Mutating a minibinder against SpoVG

The target is the putative septation protein SpoVG from the Terrabacteria group.

Target sequence: MKFTDVRIRRIQNQNRLRAVASVTIDDAFVIHEIRVIEGARGIFVAMPSRKNKYGVYKDVAHPINQETRAEIERVVLAEFNKQEAEAEQEKHEEAVEEKAEAEEAKEGEEKKEE

Starting binder sequence: NRTLRNILRLYYYLRRRGFPRRYQRMMRRIVRRAQRRITIRVLNDALDVIVEIRSAGGYSVESDRFLIGMFFLLDDALQALLAQ

Backbone model:
């Protein structure tokens, strides 16, 4: 069993819900609504679940052994962490560009005052 | 109270299954607070304990499914309290 694609949609403005993920198995089967949940001191991956008529949450899809559970969690968190790092790098690069643009604007003003 | 029952179920599950004493002590304190009053802070603390346990890993698939189910039940209770 190979996890051949992982897609992340990052969530803002939610308490512990950080992302919703989809995982493709063997290029043939996809599981949607996998959740990345982060608290004060931890992060984990929850399989899609639904509250039934008795008020109990039941997984719609879930691993049945430890190895598969660990691998799903590994691939989802790896992609989540990668996208978090990319978003942080983009923020840094944008801040650097804004600073450089502000400095160019100052140089342009000084030349006009000549 | 359904929320108190679920907090108690979580605590006794951790005891029965032999989870690390640190988590049992954290949940015992939360149970004592919940017995006085179910508050936003009590629910947040219980949710954070569940996240911490699940993040550490090393537990059975059955235990993980119990913890995740409990997380969503307690989160439902938190959202209901916030909506008041």
């Amino acid at each position: 069993m190979k996890f051949t694609d992982v897609r992340i949609r990052r969530i803002q403005n939610q308490n512990r819900l950080r992302a919703v993920a989809s995982v493709t198995i063997d290029d043939a089967f996809v599981i949607h609504e996998i959740r990345v949940i982060e608290g004060a001191r931890g992060i984990f991956v929850a399989m899609p679940s639904r509250k039934n008529k008795y008020g109990v949450y039941k997984d719609v899809a879930h691993p049945i052994n430890q190895e598969t559970r660990a691998e799903i969690e590994r691939v989802v968190l790896a992609e989540f962490n990668k996208q978090e790092a990319e978003a942080e790098q983009e923020k840094h690069e944008e801040a650097v560009e804004e600073k450089a643009e502000a400095e160019e604007a100052k140089e342009g003003e000084e030349k006009k005052e000549e | 109270n359904r929320t108190l029952r679920n907090i108690l179920r979580l605590y006794y599950y951790l005891r029965r299954r032999g989870f690390p004493r640190r988590y049992q002590r954290m949940m015992r304190r939360i149970v004592r607070r919940a017995q006085r009053r179910i508050t936003i802070r009590v629910l947040n603390d219980a949710l954070d304990v569940i996240v911490e346990i699940r993040s550490a890993g090393g537990y059975s698939v059955e235990s993980d499914r119990f913890l995740i189910g409990m997380f969503f039940l307690l989160d439902d209770a938190l959202q209901a309290l916030l909506a008041q």

Nothing here was measured: every structure and every outcome is a computed prediction.

The first mutant is L47W, and its predicted effect on affinity is strongly detrimental. Leu47, in helix 3 of the binder, rests against the target's Arg16. With tryptophan there, the binder can no longer be placed reliably on the target, possibly because the rigid indole is too large for the space beside the arginine. The starting design remains the incumbent, the best design so far and the parent of the next mutant.

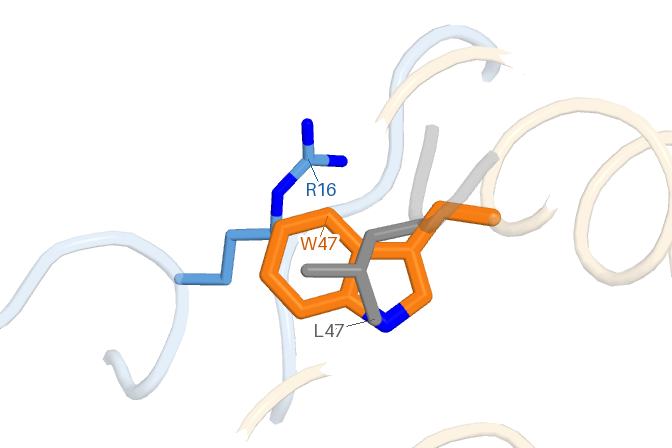
L47W beside target Arg16, with the old side chain in gray, the new one in orange and the target residue in blue. Each close-up shows one of several predicted models, with close polar atoms joined by dashes; the description keeps to bonds found in a majority of the models.

Once D76F is introduced, the binder is predicted to bind far more weakly. Asp76, in helix 4, forms a salt bridge with the target's Lys51 and both touches and hydrogen-bonds to its Tyr57. Phenylalanine offers neither a charge nor a comparable hydrogen bond, which may be why no convincing complex emerges. Asp76 stays.

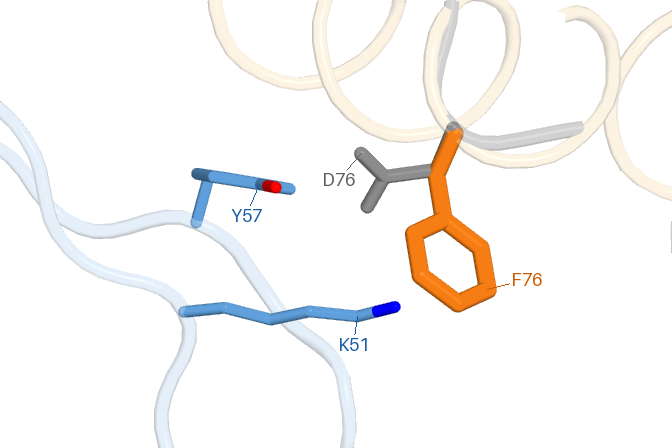
D76F overlaid on the incumbent's pose, with target Lys51 and Tyr57.

R54Y gives essentially no change in predicted binding. Arg54, in helix 3, lies against the target's Phe44 and pairs with its Glu73, but also sits near its positively charged Arg69. Tyrosine keeps the Phe44 contact and gives up both charge interactions. Elsewhere the binder's Tyr59 gains a hydrogen bond to Glu73, while helix 3 loses some packing. The gains and losses seem to cancel, and the incumbent stands.

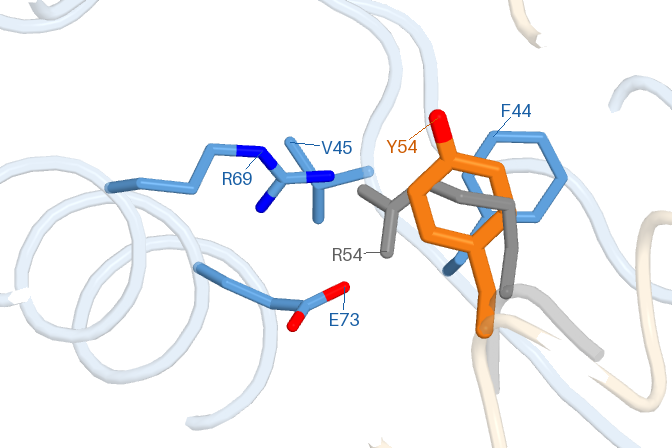
R54Y with target Phe44, Arg69 and Glu73.

For N44K, the predicted binding outlook is strongly negative. The binder's Asn44, in helix 3, hydrogen-bonds to the target's Arg16 through both side chain and backbone. The mutant has no dependable binding mode, plausibly because lysine replaces a short hydrogen-bonding group with a long cation next to an arginine. The mutation is dropped.

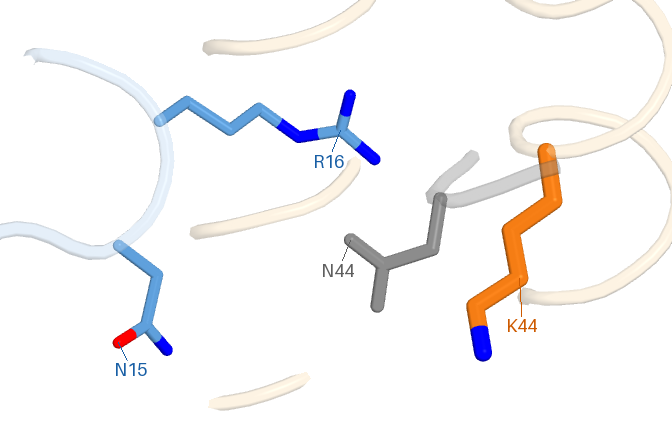
N44K with target Asn15 and Arg16.

The computed effect of F72L on affinity is severely detrimental. Phe72 reaches from helix 4 into a patch formed by the target's Arg35, Ile37, Ala46 and Tyr57. Leucine is also hydrophobic, yet it leaves the binder's placement uncertain, suggesting that this patch needs the breadth of an aromatic ring. Phe72 is retained.

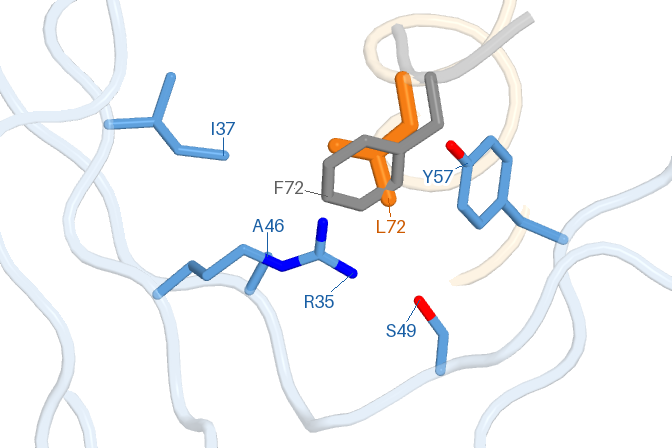
F72L among target Arg35, Ile37, Ala46 and Tyr57.

With V61I in place, the design becomes a tighter binder in the prediction. Val61, in helix 4, touches the target's Asn65 and Gln66. Isoleucine keeps Asn65 and trades Gln66 for the target's Ile64 and Arg69. It has the same branching near the backbone and one more carbon, which probably lets it reach more nonpolar surface. The V61I mutant becomes the incumbent.

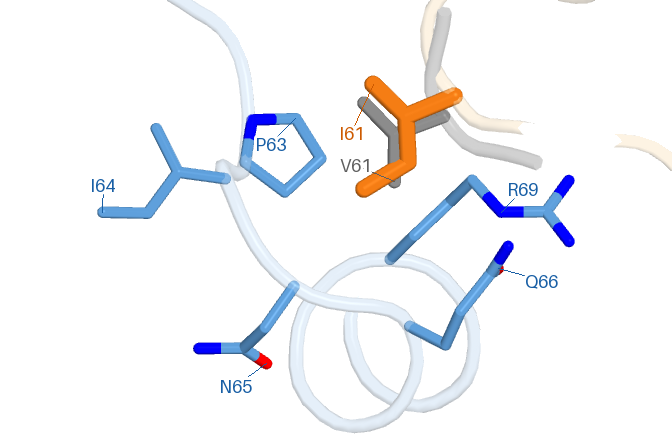
V61I with target Ile64, Asn65, Gln66 and Arg69.

V51T yields a far worse predicted binder than this new incumbent. Val51, in helix 3, nestles against the target's Glu38, Gly39, Gly42 and Phe44. Threonine keeps Gly39 and Phe44 and hydrogen-bonds to the backbone of target Ala40, but the binder's Asp48 loses its own bond to that backbone, and its Arg54 loses one to target Val45. Although threonine is shaped like valine, its hydroxyl appears to upset the surrounding network. Val51 stays.

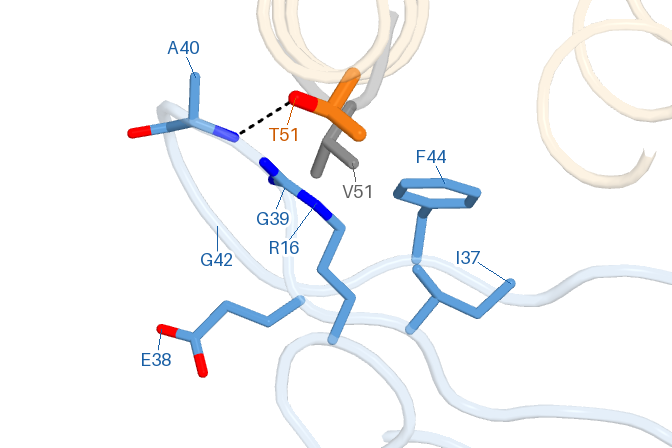
V51T with target Glu38, Gly39, Ala40, Gly42 and Phe44.

The modelled binding outlook for D64S is about neutral. Asp64, in helix 4, leans on the target's Arg69 and forms a salt bridge with it. Serine makes no lasting contact, and the binder's Phe72 also slips off target Ile37. The bridge evidently adds little, perhaps because water competes for both charges. The incumbent is unchanged.

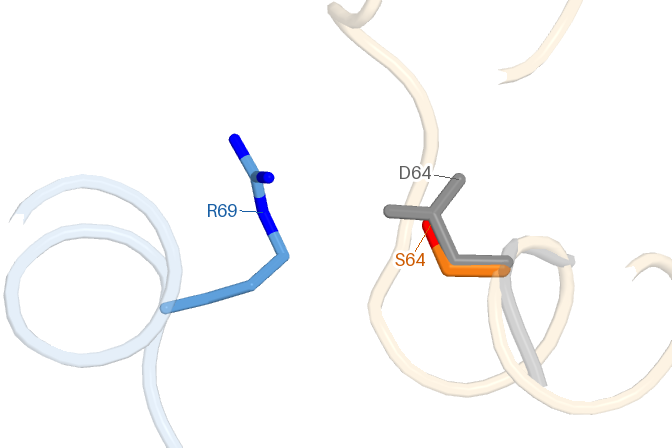
D64S beside target Arg69.

The expected effect of E52D on affinity is highly detrimental. Glu52, in helix 3, lies along the target's Arg41 and pairs with its charge. Aspartate, one carbon shorter, only grazes that arginine, and the binder also loses the contacts of Asp48 with target Ala40 and the packing of Ser55 against target Ile43. Charge alone seems insufficient without reach, and Glu52 is kept.

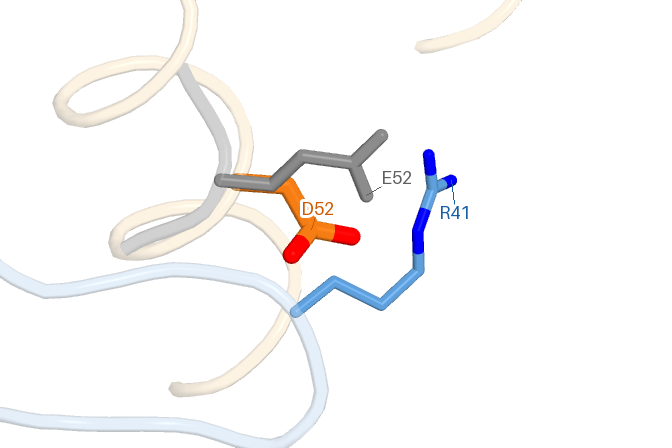
E52D beside target Arg41.

Once D76M is introduced, predicted binding becomes much weaker. Methionine is more flexible than the phenylalanine tried earlier, but it too cannot reproduce the polar bonds from Asp76 to the target's Lys51 and Tyr57, and again no reliable complex is found. The missing carboxylate is the likely common cause, and the mutant is set aside.

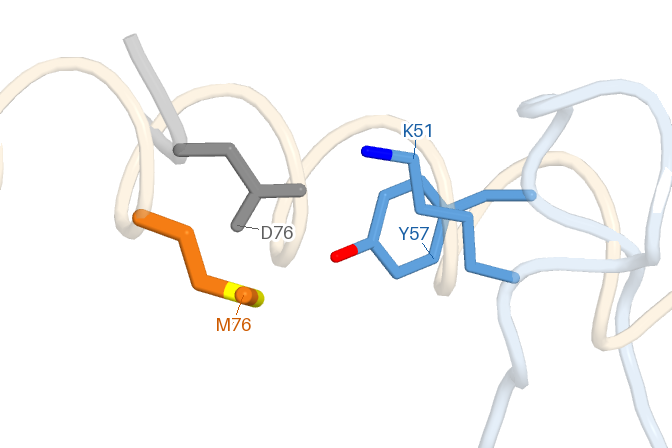
D76M overlaid on the incumbent's pose, with target Lys51 and Tyr57.

R54K leaves computed binding about where it was. Lysine still touches the target's Phe44, but lacks arginine's salt bridge to target Glu73, its hydrogen bond to the Val45 backbone and its close approach to Arg69. As with tyrosine, the packing against Phe44 may be what counts, or relief from repulsion may offset the lost bonds. The incumbent keeps Arg54.

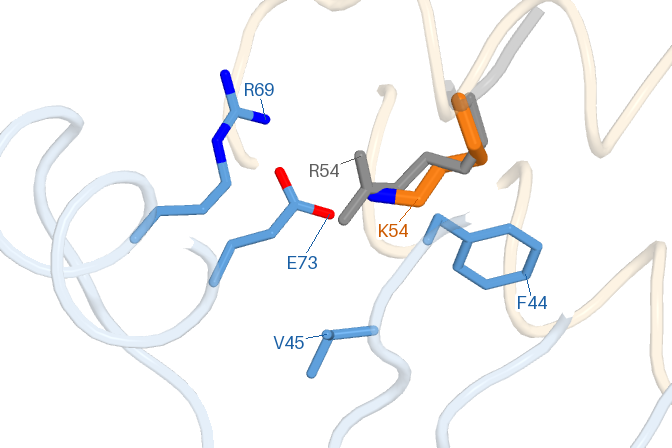
R54K with target Phe44, Val45, Arg69 and Glu73.

For V51A, the computed binding outlook is very poor. Alanine still meets the target's Gly39 and Phe44 but falls short of its Glu38 and Gly42. The binder's Asp48 and Ser55 also lose their hydrogen bonds to the target backbone at Ala40 and Ile43, respectively. Valine's bulk probably seats helix 3 so that these neighbours can bond, and the mutation is not kept.

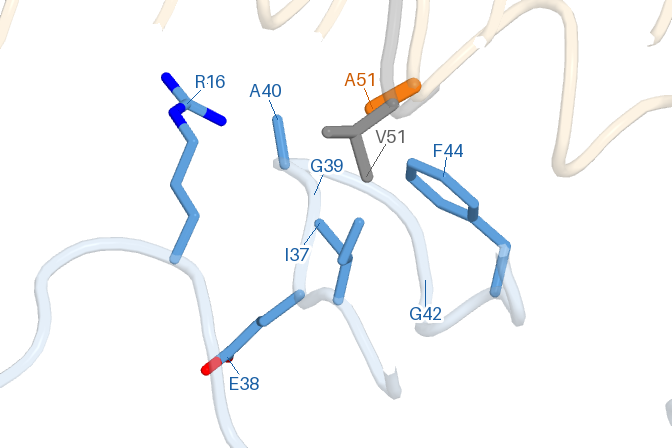
V51A with target Glu38, Gly39, Gly42 and Phe44.

The predicted effect of L73S on affinity is sharply detrimental. Leu73, in helix 4, presses against the target's Tyr57, as do the binder's Phe72 and Asp76. With serine, the binder finds no well-defined position. A small polar side chain presumably cannot cover the aromatic ring as leucine does, and Leu73 remains.

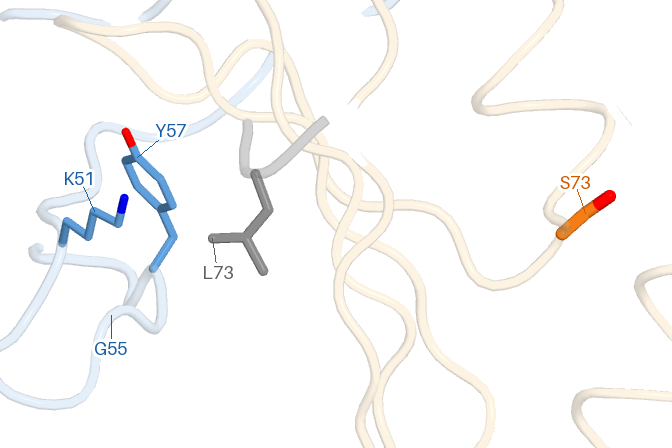
L73S overlaid on the incumbent's pose, with target Lys51, Gly55 and Tyr57.

With D48W, the design is expected to become a far weaker binder. Asp48, in helix 3, forms a salt bridge with the target's Arg16 and sits against its Ala40, hydrogen-bonding to the backbone there. Tryptophan removes the charge and adds considerable bulk, and either could explain why the complex is no longer predicted with confidence. The incumbent stands.

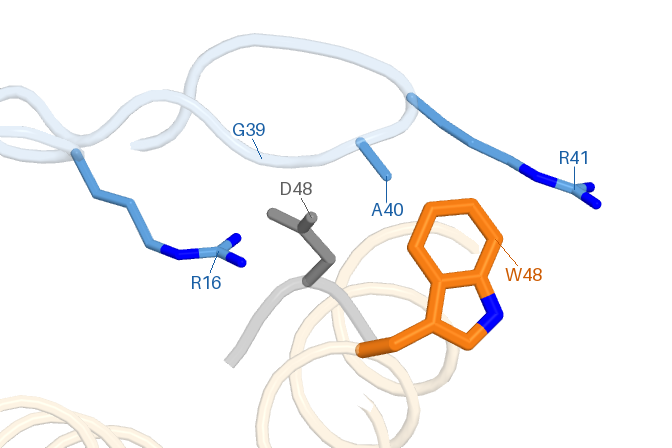
D48W with target Arg16, Gly39, Ala40 and Arg41.

N44W makes a much worse binder in the prediction. In the incumbent, the Asn44 side chain hydrogen-bonds to the target's Asn15 and Arg16. Tryptophan lies against both and preserves the backbone bond to Arg16, but the side-chain bonds vanish, as does the packing of binder Asp48 against target Ala40. Together with N44K, this suggests that the site needs a compact hydrogen-bonding group. Asn44 stays.

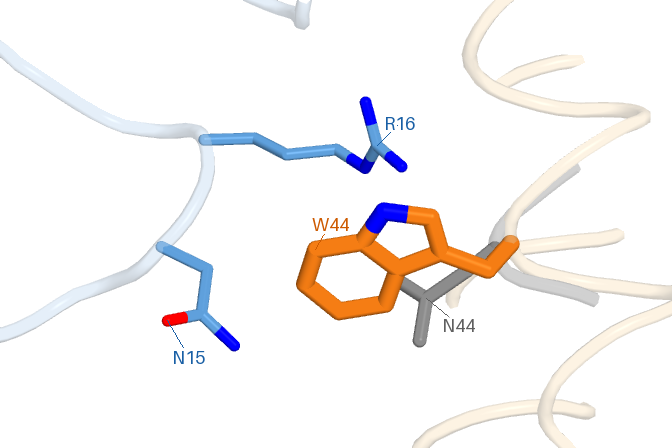
N44W with target Asn15 and Arg16.

The predicted binding outlook for F71Y is positive. Phe71, in helix 4, contacts the target's Arg16 and Ile37, and tyrosine contacts the same residues. The added hydroxyl may suit the polar surroundings of the arginine, but the contacts themselves do not explain the gain. F71Y joins V61I in the incumbent.

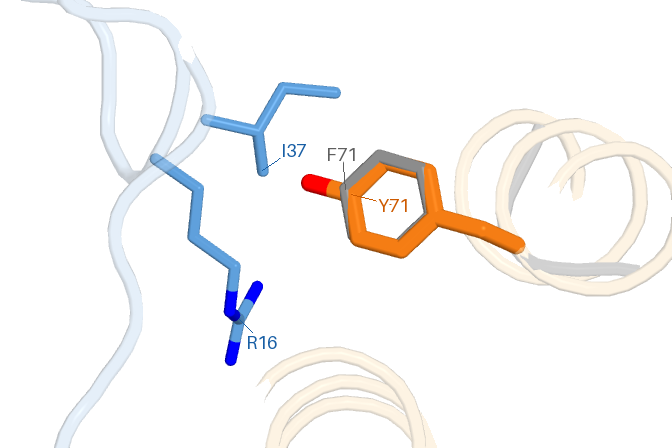
F71Y with target Arg16 and Ile37.

The modelled effect of V51L on affinity is strongly detrimental. In the current incumbent, Val51 fits against the target's Gly39, Gly42 and Phe44, whereas the leucine mutant has no trustworthy docked structure. Glycines let a helix come very close to the target backbone, so there may be no room for a longer, differently branched side chain. Valine is retained.

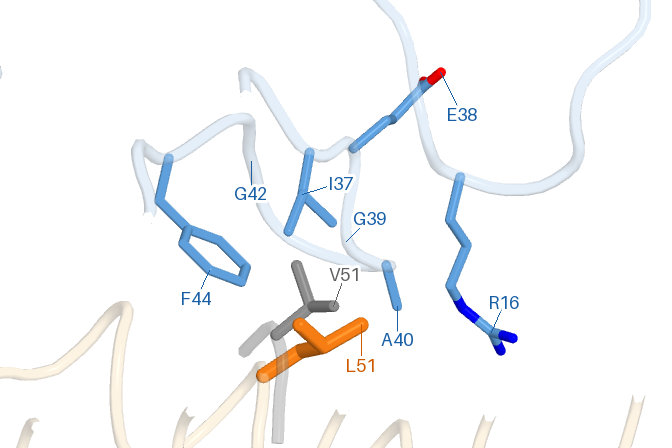
V51L with target Gly39, Gly42 and Phe44.

Once V51N is introduced, the binder is predicted to hold far more weakly. Valine's fit against the target's glycines and Phe44 gives way to an uncertain placement. Asparagine changes both shape and polarity, and with threonine, alanine and leucine it points to a site that needs a nonpolar group of just valine's dimensions. The mutation is discarded.

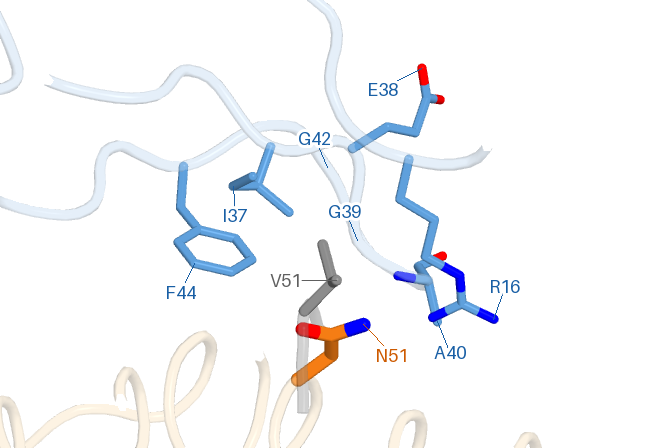
V51N with target Gly39, Ala40, Gly42 and Phe44.

I68E gives a better predicted binder. Ile68, in helix 4, rests on the target's Phe44 and Ala46. Glutamate preserves both contacts and adds a hydrogen bond to the backbone of target Met47, though it brings a negative charge near target Asp59. Its nonpolar stem probably takes over the packing, while the new bond appears to outweigh the repulsion. I68E is carried forward.

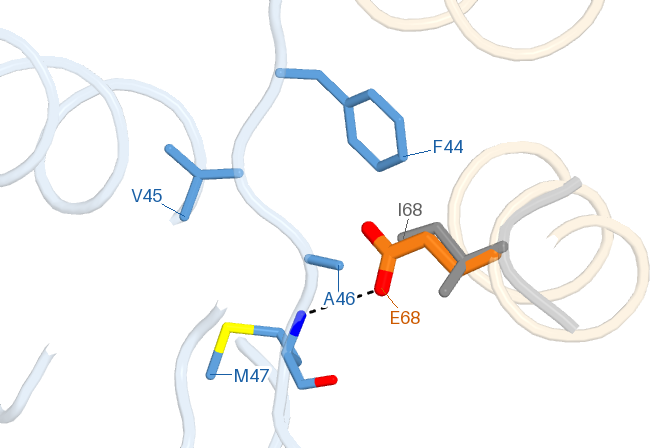
I68E with target Phe44, Val45, Ala46 and Met47.

The best design overall is V61I/I68E/F71Y. It is predicted to bind far better than the starting design, and its interface is modelled with confidence.

Final binder sequence: NRTLRNILRLYYYLRRRGFPRRYQRMMRRIVRRAQRRITIRVLNDALDVIVEIRSAGGYSIESDRFLEGMYFLLDDALQALLAQ

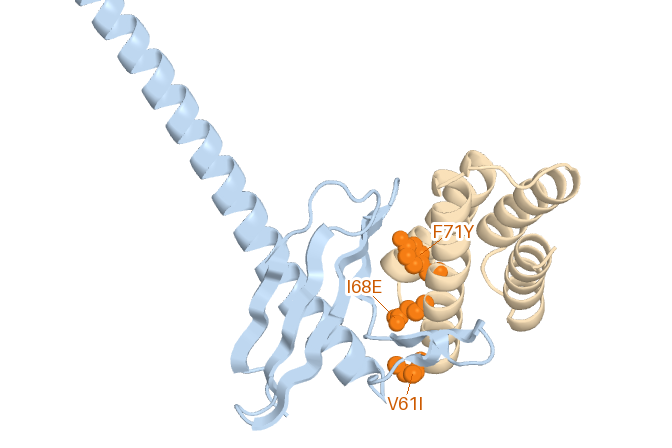
The final complex, with the target in pale blue, the binder in pale orange and the side chains of V61I/I68E/F71Y as orange spheres.

Against SpoVG, the predictions favor an interface carried by binder helices 3 and 4. Helix 3 calls for a precise fit: Asn44 to hydrogen-bond with target Asn15 and Arg16, Leu47 to lie against that arginine, Asp48 to link it with the Ala40 backbone, and Glu52 to reach target Arg41. Position 51 favors valine against the target's glycines and Phe44, over the smaller, larger and more polar alternatives tried.

In helix 4, the predictions favor an aromatic Phe72, a hydrophobic Leu73 and an acidic Asp76 around target Tyr57, with the acid also pairing with target Lys51. The gains come from side chains close in size to the originals that retain some or all of their packing: isoleucine at 61, tyrosine at 71, and glutamate at 68, where it can bond to the target backbone. Binder positions 54 and 64 tolerate the replacements tried, so a salt bridge in a structure is not necessarily an important one. The changes to avoid are tryptophan at 44, 47 or 48, lysine at 44, a shorter acid at 52, smaller side chains at 72 or 73, and a nonpolar residue at 76.